# Side-chain replacements in a minibinder for an HPt domain

The starting design is a 91-residue helical minibinder that lays its second helix across the target, with support from its first. The target is an HPt domain-containing protein from Candidatus Roizmanbacteria, possibly just one domain of it. All structures and binding effects described here are computed, not measured.

Target sequence: MTNLDLAKYKSLYLKTAREHLIDLKKNLFQLNQNPTDQQLIYEVFRLFHSLKSQNYFMGFEKTANFCKALESFFRAIKEGKRNYDPTKSQVIQDTFTKLENSLANIEKDNTEIDLSQDIINLEEKLGVNMSS

Starting binder sequence: DEVKELLQKALDQAEEFFDKYEEKASELDSEKREEVESAYDGYIDFFFESMGELAEAEDSDDEDEEDVIELLERILRESKNYLDKFEELVQ

Predicted structure:
């Protein structure tokens, strides 16, 4: 994005990103109880997609790439290439904490947390390759 | 420069939506409050997804200027639809 004053969108970005995380937590809880529910799978995918897009727009590429890994994981489930495994729920819940911490750092210091190693760790735990 | 003109038009439409919401927020009655907040939240989601999609397209070597223009024209049409529906809701 060229020459946009992104600072004026920061408050709205933080509010909506945090609302998406709240919705993700609710949908993941329900998905763990109904692991094959296609509507819940779609909603989790959609929410990570939205988080990815918000972070790209604001220029928070490291946070956006972390969301992209999660989006890709749930896209594969949505497309029937993987099944959602509820025993991996804690791995996904830990990502909400990572994202909340990045949002808090952005709020405080206008800088995102470096999530590069967290992407690698996430890919190992889930069997997702972000670069593919 | 057509991309910059279309982008500015899309941002102008977003500011118009934000201004109308802020104007009407102090006048909301309880019967319309949920509908108006839902419409605003829907527009906000659309705005960030659209601008994020545009940012990804501009960073991609696979997208040419015509593809970006088509994306922006679609964003403008959808943005106008959101604005028109919101104006009807709050009239």

On the binder's second helix, Ile44, Phe47, Phe48 and Met51 cover a largely nonpolar patch formed by target Tyr9, Leu12, Tyr13, Thr16 and Phe57. Binder Glu15 and Glu56 form salt bridges with target Lys8 and Lys52, respectively. Below, residues belong to the binder unless marked as the target's, and each trial is compared with the working design, the best so far.

## Trial 1: Ala55 to Lys

Ala55, on the second helix, only grazes target Met1, Tyr56 and Phe57. With lysine here, binding is predicted to improve, and the replacement enters the working design.

Lys55 lies against target Met1 and Tyr56 and hydrogen-bonds to the latter's backbone. Glu53 and Asp59 gain hydrogen bonds to target His49 and Tyr56, respectively. Lysine probably suits the site because its hydrocarbon stem fills space while its amine reaches a backbone carbonyl.

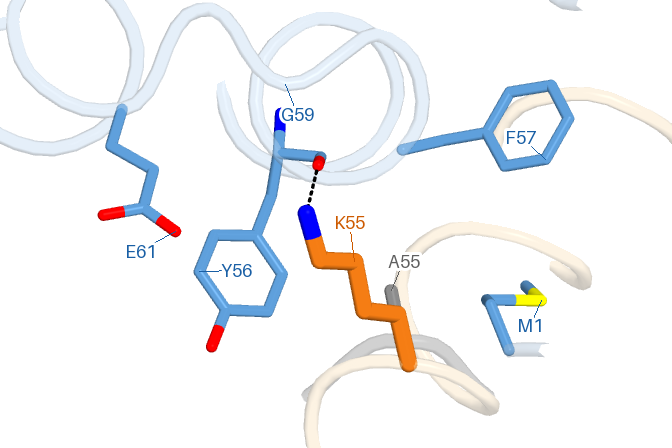
Ala55 to Lys near target Met1, Tyr56 and Phe57, with the old side chain gray, the new one orange and target residues blue. The close-ups each come from a single predicted structure, whose polar contacts are dashed; a bond that most other predictions lack is treated as absent in the text.

## Trial 2: Glu15 to Asn, Phe18 to His

On the first helix, Glu15 pairs with target Lys8, and Phe18 rests against target Tyr9 and Leu12. Relative to the working design, computed binding deteriorates sharply.

Asn15 trades the salt bridge for a hydrogen bond to target Tyr9, His18 only skims target Leu12, and Lys55 loses its backbone bond. Reduced nonpolar cover is a plausible cause, though the replacements cannot be separated.

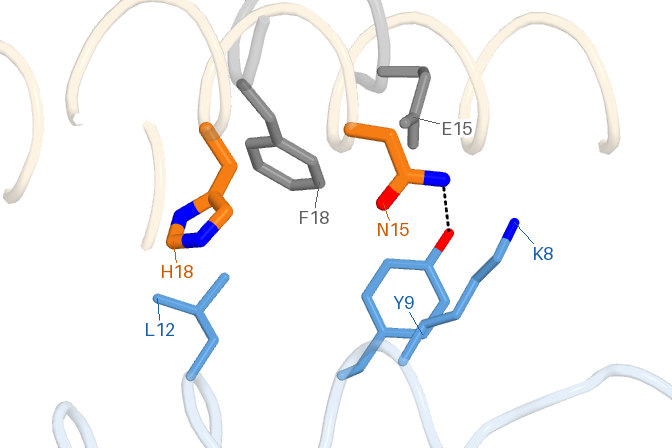
Glu15 to Asn and Phe18 to His, with target Lys8, Tyr9 and Leu12.

## Trial 3: Asp12 to Ala, Phe48 to Leu, Glu49 to Leu, Glu56 to Gln

Asp12 has no stable target contact, while Phe48 sits among target Tyr9, Leu12, Tyr13, Gln54 and Phe57. Glu49 hydrogen-bonds to target His49, and Glu56 pairs with target Lys52. Given these replacements, the model expects improved binding, and all four are carried forward.

Leu48 fits against target Tyr13, Thr16, Gln54 and Phe57, whereas Leu49 makes only glancing contact and Ala12 none. Gln56 hydrogen-bonds to target Ser53, and Asp45 gains hydrogen bonds to target His20 and Gln54. The smaller leucine at 48 may let the helix settle closer, but no replacement can take individual credit.

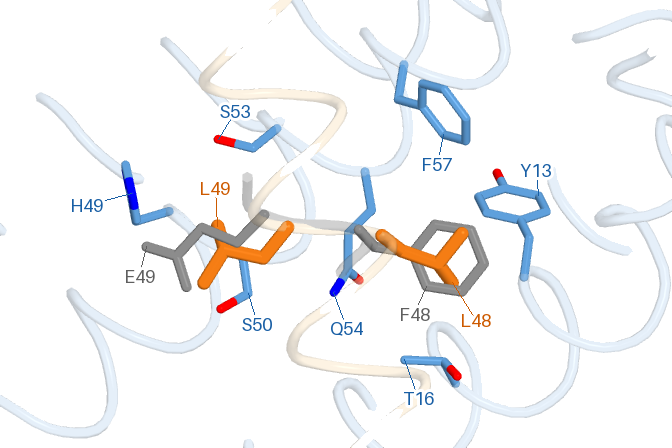
Phe48 to Leu and Glu49 to Leu, with target Tyr13, Thr16, His49, Gln54 and Phe57.

## Trial 4: Phe47 to His, Leu48 to Arg

Phe47 leans on target Tyr9, and Leu48 occupies the pocket by target Tyr13 and Phe57. In this variant, predicted binding is much weaker than in the working design.

The binder adopts a different pose, with His47 against target Phe57 and Arg48 against target Tyr56 and Phe57. The original pocket likely cannot accommodate a long, charged side chain, although histidine may contribute.

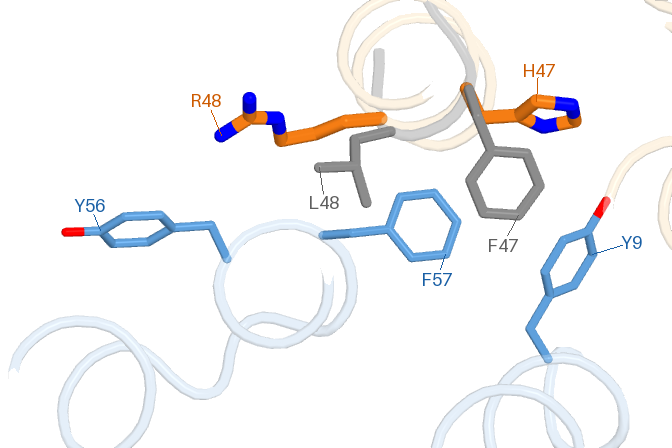
Phe47 to His and Leu48 to Arg near target Tyr9, Tyr56 and Phe57, with the earlier binder superimposed on the variant's pose.

## Trial 5: Glu27 to Gly

Glu27 lies on the first helix, clear of the target. For the glycine variant, predicted binding is essentially unchanged, and the working design stands.

Gly27 also makes no contact, which probably explains the indifference despite glycine's tendency to loosen helices.

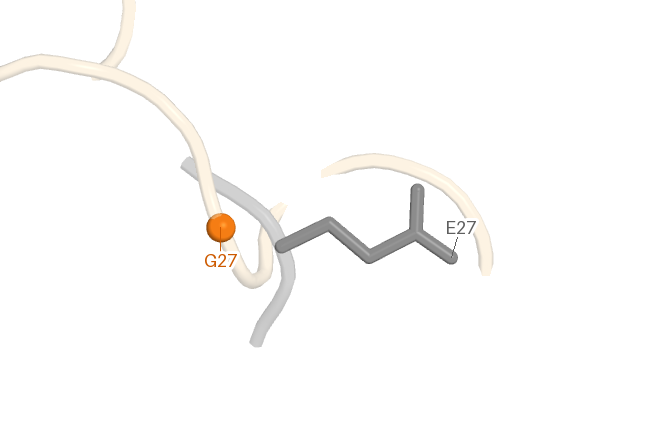
Glu27 to Gly, with no target residue close enough to draw.

## Trial 6: Glu15 to Phe, Asp41 to Ile, Asp45 to Glu, Glu58 to Asp

Glu15 and Asp41 pair with target Lys8 and Lys15, respectively, though Asp41 also lies near the like-charged target Glu19. Asp45 bonds to target His20 and Gln54, and Glu58 brushes target Met1. Against the working design, computed binding falls steeply.

No reliable pose emerges. Removing salt bridges while lengthening the side chain at 45 may strip away too much polar anchoring.

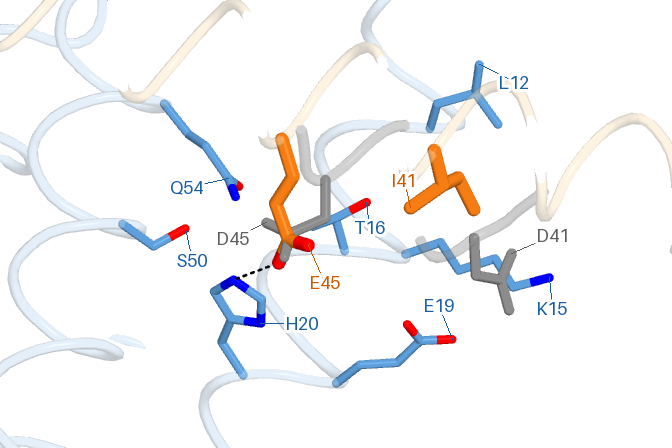
Asp41 to Ile and Asp45 to Glu, with target Lys15, Glu19, His20 and Gln54.

## Trial 7: Glu15 to Gln

Glu15 forms the salt bridge with target Lys8. Given glutamine, the model expects about the same binding, so glutamate stays.

Gln15 hydrogen-bonds to the same lysine, suggesting that a polar group with this reach suffices without the charge.

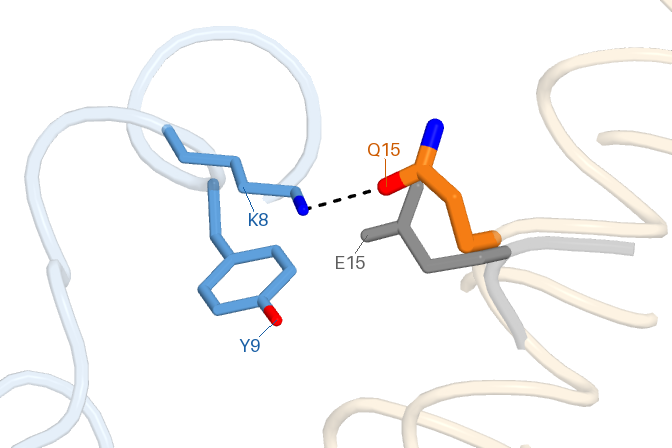
Glu15 to Gln, with target Lys8 and Tyr9.

## Trial 8: Phe18 to His, Phe47 to Tyr, Leu48 to Phe, Leu49 to Asn

Phe18 and Phe47 both meet target Tyr9, Leu48 fills its pocket, and Leu49 lightly touches target His49, Ser50, Ser53 and Gln54. This variant is predicted to bind far more weakly than the working design.

The model cannot place the binder with confidence. Phenylalanine at 48 was compatible with the starting pose, so the added polarity at 18 and 47 may matter, but no cause is isolated.

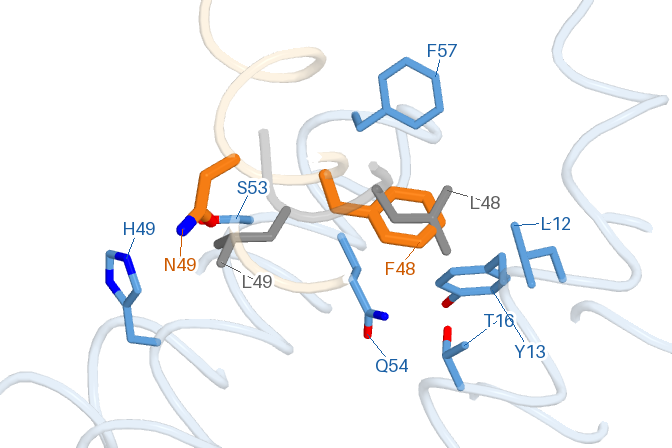
Leu48 to Phe and Leu49 to Asn, with target Tyr13, His49, Gln54 and Phe57.

## Trial 9: Leu48 to Tyr

Leu48 contacts target Tyr13, Thr16, Gln54 and Phe57. For the tyrosine variant, predicted binding deteriorates greatly.

Tyr48 hydrogen-bonds to the backbone of target Tyr9 and Tyr13. Asp45, however, loses target Thr16 and Gln54 while gaining a salt bridge with target Arg46. The bulky ring and its hydroxyl probably fit only by disturbing the neighboring anchor, a cost that the new bonds do not repay.

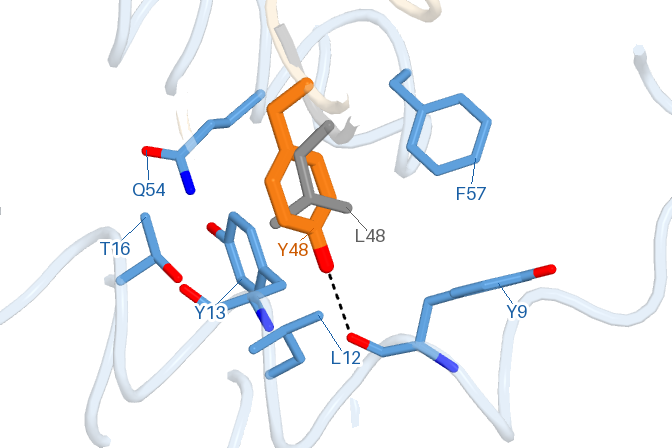
Leu48 to Tyr, with target Tyr9, Tyr13, Thr16, Gln54 and Phe57.

## Trial 10: Glu15 to Met, Phe47 to Tyr, Leu49 to Tyr, Glu58 to Lys

Glu15 pairs with target Lys8 and Phe47 meets target Tyr9, while Leu49 and Glu58 make only light contacts. Relative to the working design, modelled binding drops heavily.

The pose shifts. Met15 lies against target Tyr9, Tyr47 bonds to the backbone of target Phe57, and Tyr49 and Lys58 hold no steady contact. Leu11, Leu48 and Glu53 also lose contacts, suggesting a poorer fit across the interface.

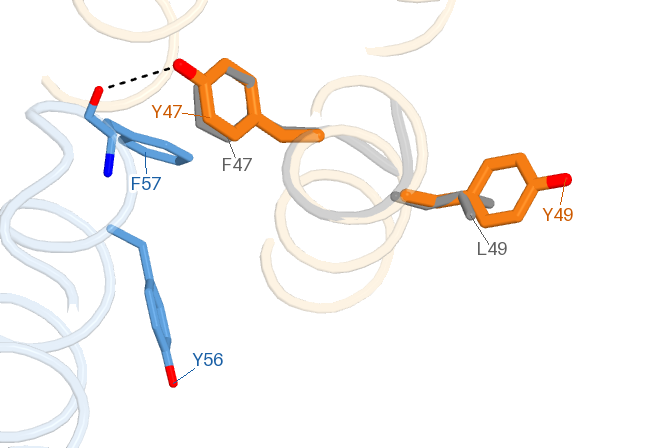
Phe47 to Tyr and Leu49 to Tyr, with target Tyr56 and Phe57 and the earlier binder superimposed on the variant's pose.

## Trial 11: Lys55 to Gln, Asp61 to Gly

Lys55 contacts target Met1 and Tyr56, while Asp61 sits in a loop with no stable target partner. Given this pair, the model expects greatly diminished binding.

Gln55 retains target Met1 but loses Tyr56, including the backbone bond, and Gly61 makes no contact. This is consistent with a need for lysine's reach and charge, though a more flexible loop could also contribute.

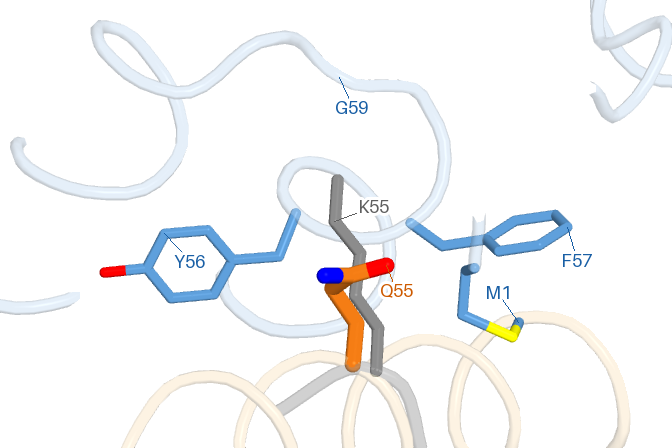
Lys55 to Gln, with target Met1, Tyr56, Phe57 and Gly59.

## Trial 12: Leu11 to Tyr, Asp45 to Glu

Leu11 rests on target Leu4, and Asp45 touches target Thr16 and bonds to target His20 and Gln54. In this variant, computed binding is much weaker than in the working design.

Tyr11 extends to target Phe57, and Glu45 pairs with target Arg46 but gives up the hydrogen bonds. Lys55 also loses its backbone bond. Glutamate may overshoot aspartate's partners, or the larger ring at 11 may displace the binder.

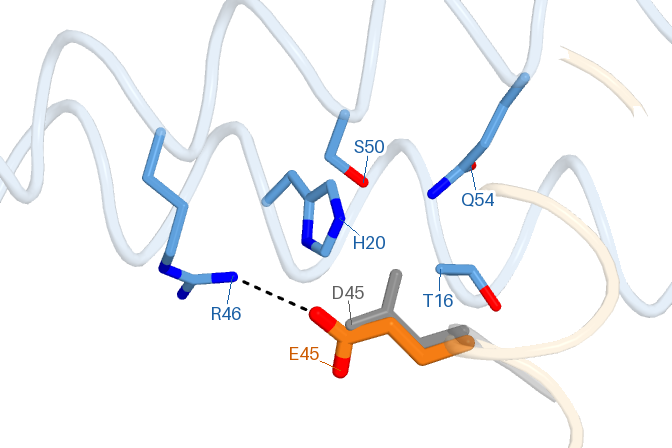
Asp45 to Glu, with target Thr16, His20, Arg46 and Gln54.

## Trial 13: Gly52 to Val

Gly52, on the second helix, just brushes target Ser53, Tyr56 and Phe57. For the valine variant, predicted binding deteriorates severely.

No dependable pose is found. The helix probably passes too close to the target here to admit a branched side chain, so sparse contact need not mean spare room.

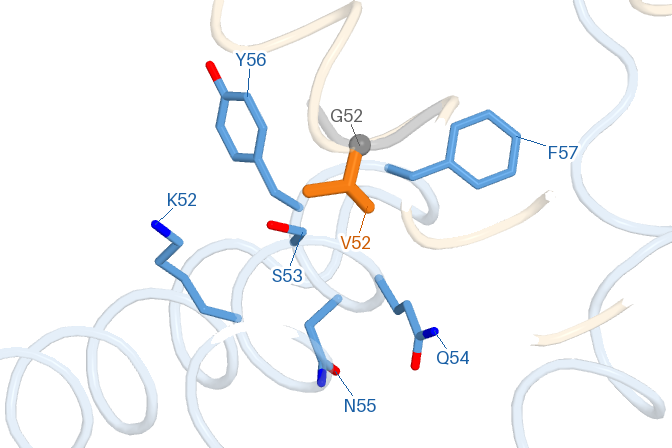
Gly52 to Val near target Ser53, Tyr56 and Phe57, with the variant superimposed on the earlier design's pose.

## Trial 14: Ile44 to Ala, Phe47 to Lys, Leu48 to Ile, Gln56 to Met

Ile44, Phe47 and Leu48 cover target Leu12, Tyr9 and Tyr13, respectively, and Gln56 bonds to target Ser53. Compared with the working design, computed binding is far poorer.

The binder's placement becomes uncertain. Shrinking, charging and reshaping the central nonpolar residues together likely spoils their fit.

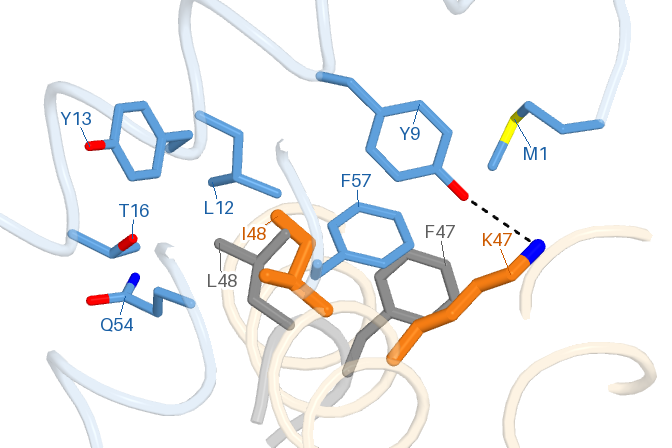
Phe47 to Lys and Leu48 to Ile, with target Tyr9, Leu12, Tyr13 and Phe57.

## Trial 15: Asp1 to Ser, Leu7 to Ala, Asp41 to Asn, Glu88 to Ala

Asp1 and Glu88 have no steady target contacts, Leu7 grazes target Met1, and Asp41 pairs with target Lys15. Given these replacements, the model expects diminished binding.

Asn41 keeps a hydrogen bond to target Lys15, and the other new residues make no contact. Losing the salt bridge may outweigh relief from the repulsion of target Glu19, though the other replacements could share responsibility.

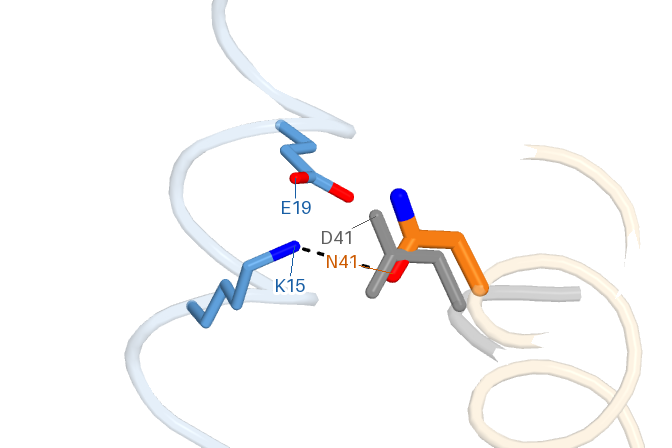
Asp41 to Asn, with target Lys15 and Glu19.

## Trial 16: Phe18 to Ile, Leu49 to Thr

Phe18 lies against target Tyr9 and Leu12, while Leu49 skims the polar surface around target Ser50 and Gln54. Predicted binding in this variant is stronger than in the working design, and both replacements are adopted.

Ile18 retains target Leu12, and Thr49 hydrogen-bonds to target Gln54. Tyr40 now reaches target Leu12, and Asp45 adds a salt bridge with target Arg46. A small hydroxyl side chain plausibly suits the polar surface better than leucine, but its share of the gain is unknown.

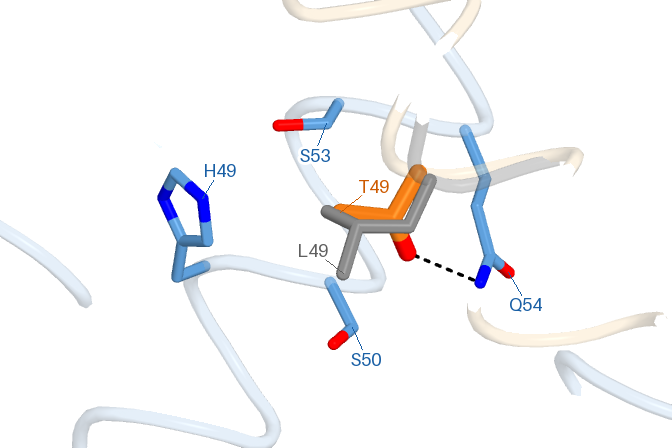
Leu49 to Thr, with target His49, Ser50, Ser53 and Gln54.

## Trial 17: Phe46 to Tyr

Phe46 lies on the second helix without engaging the target. For the tyrosine variant, predicted binding remains about the same, and phenylalanine stays.

The added hydroxyl finds no target partner, which likely accounts for the neutral result.

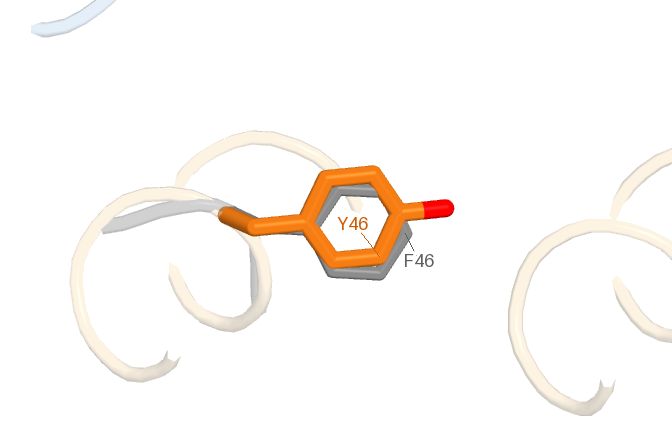
Phe46 to Tyr, with no target residue near enough to show.

## Trial 18: Glu87 to Leu

Glu87 sits on the third helix, away from the interface. Relative to the working design, computed binding is effectively unchanged, and the replacement is not kept.

Leu87 is also out of contact, so its chemistry probably matters little to the target.

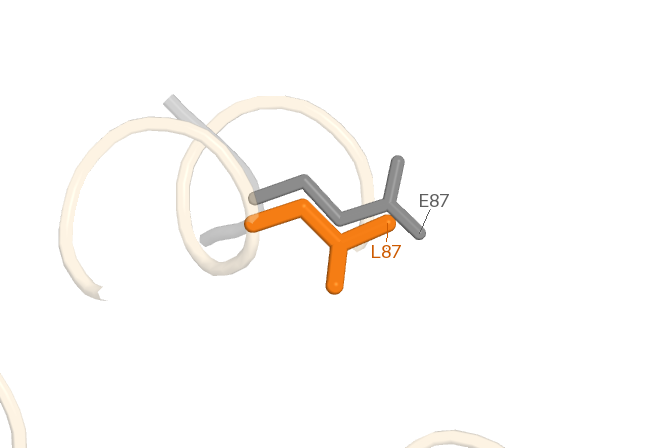
Glu87 to Leu, with no target residue within drawing range.

## Trial 19: Phe47 to Asn

Phe47 rests against target Tyr9. Given asparagine, the model expects weaker binding, and the working design stands.

Asn47 hydrogen-bonds to that tyrosine. Glu22 replaces Glu15 as the partner of target Lys8, while Leu11 and Leu54 lose target Leu4 and Met1, respectively. A small amide apparently cannot substitute for the ring's broad nonpolar surface.

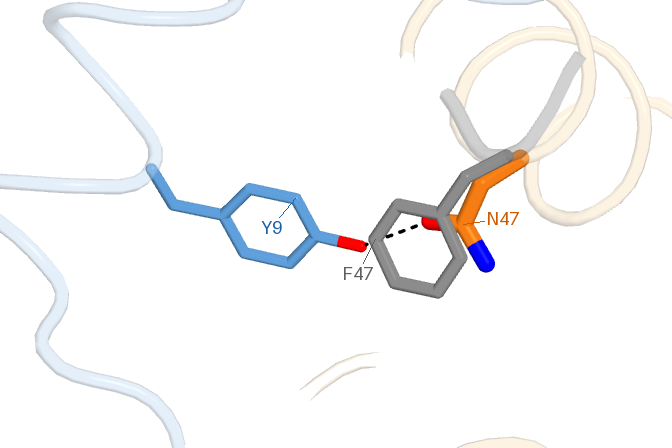
Phe47 to Asn, with target Tyr9.

## The final design

The best design overall comes from trial 16 and carries Ala12, Ile18, Leu48, Thr49, Lys55 and Gln56. Its predicted binding is far better than that of the starting design, and its interface is modelled with confidence.

Final binder sequence: DEVKELLQKALAQAEEFIDKYEEKASELDSEKREEVESAYDGYIDFFLTSMGELKQAEDSDDEDEEDVIELLERILRESKNYLDKFEELVQ

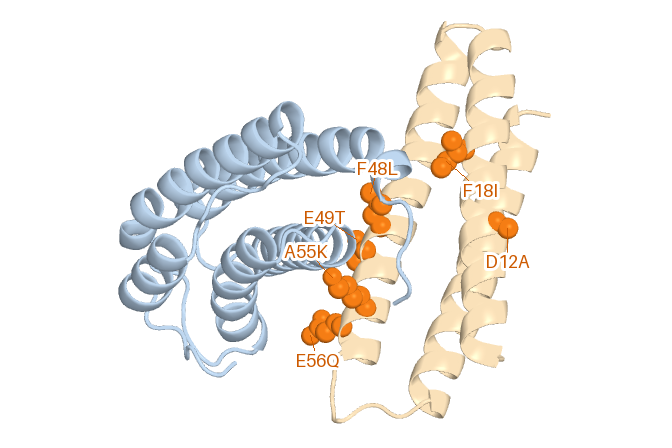
The final complex, with the target pale blue, the binder pale orange and side chains that differ from the start as orange spheres.

## What the target wants from a binder

The predictions favor a nonpolar center on the second helix. Leu48 fills the pocket by target Tyr13 and Phe57, Phe47 covers target Tyr9, and Met51 meets target Phe57. Ile18, Tyr40 and Ile44 surround target Leu12, and Gly52 appears to allow the helix its close approach.

Around this center, they favor polar side chains of suitable length. Lys55, the only replacement to improve predicted binding by itself, reaches the backbone of target Tyr56. Asp45 engages target His20, Arg46 and Gln54, with Thr49 also bonding to that glutamine. Asp41 pairs with target Lys15, and either glutamate or glutamine at 15 serves target Lys8.

The predictions argue most directly against valine at 52, tyrosine at 48 and asparagine at 47. Combined replacements also caution against arginine at 48, histidine at 18, glutamate at 45 and glutamine at 55. Extra hydrogen bonds are not favored when they cost nonpolar fit or disturb existing anchors, and the replacements tried away from the interface, at 27, 46 and 87, offer no predicted gain.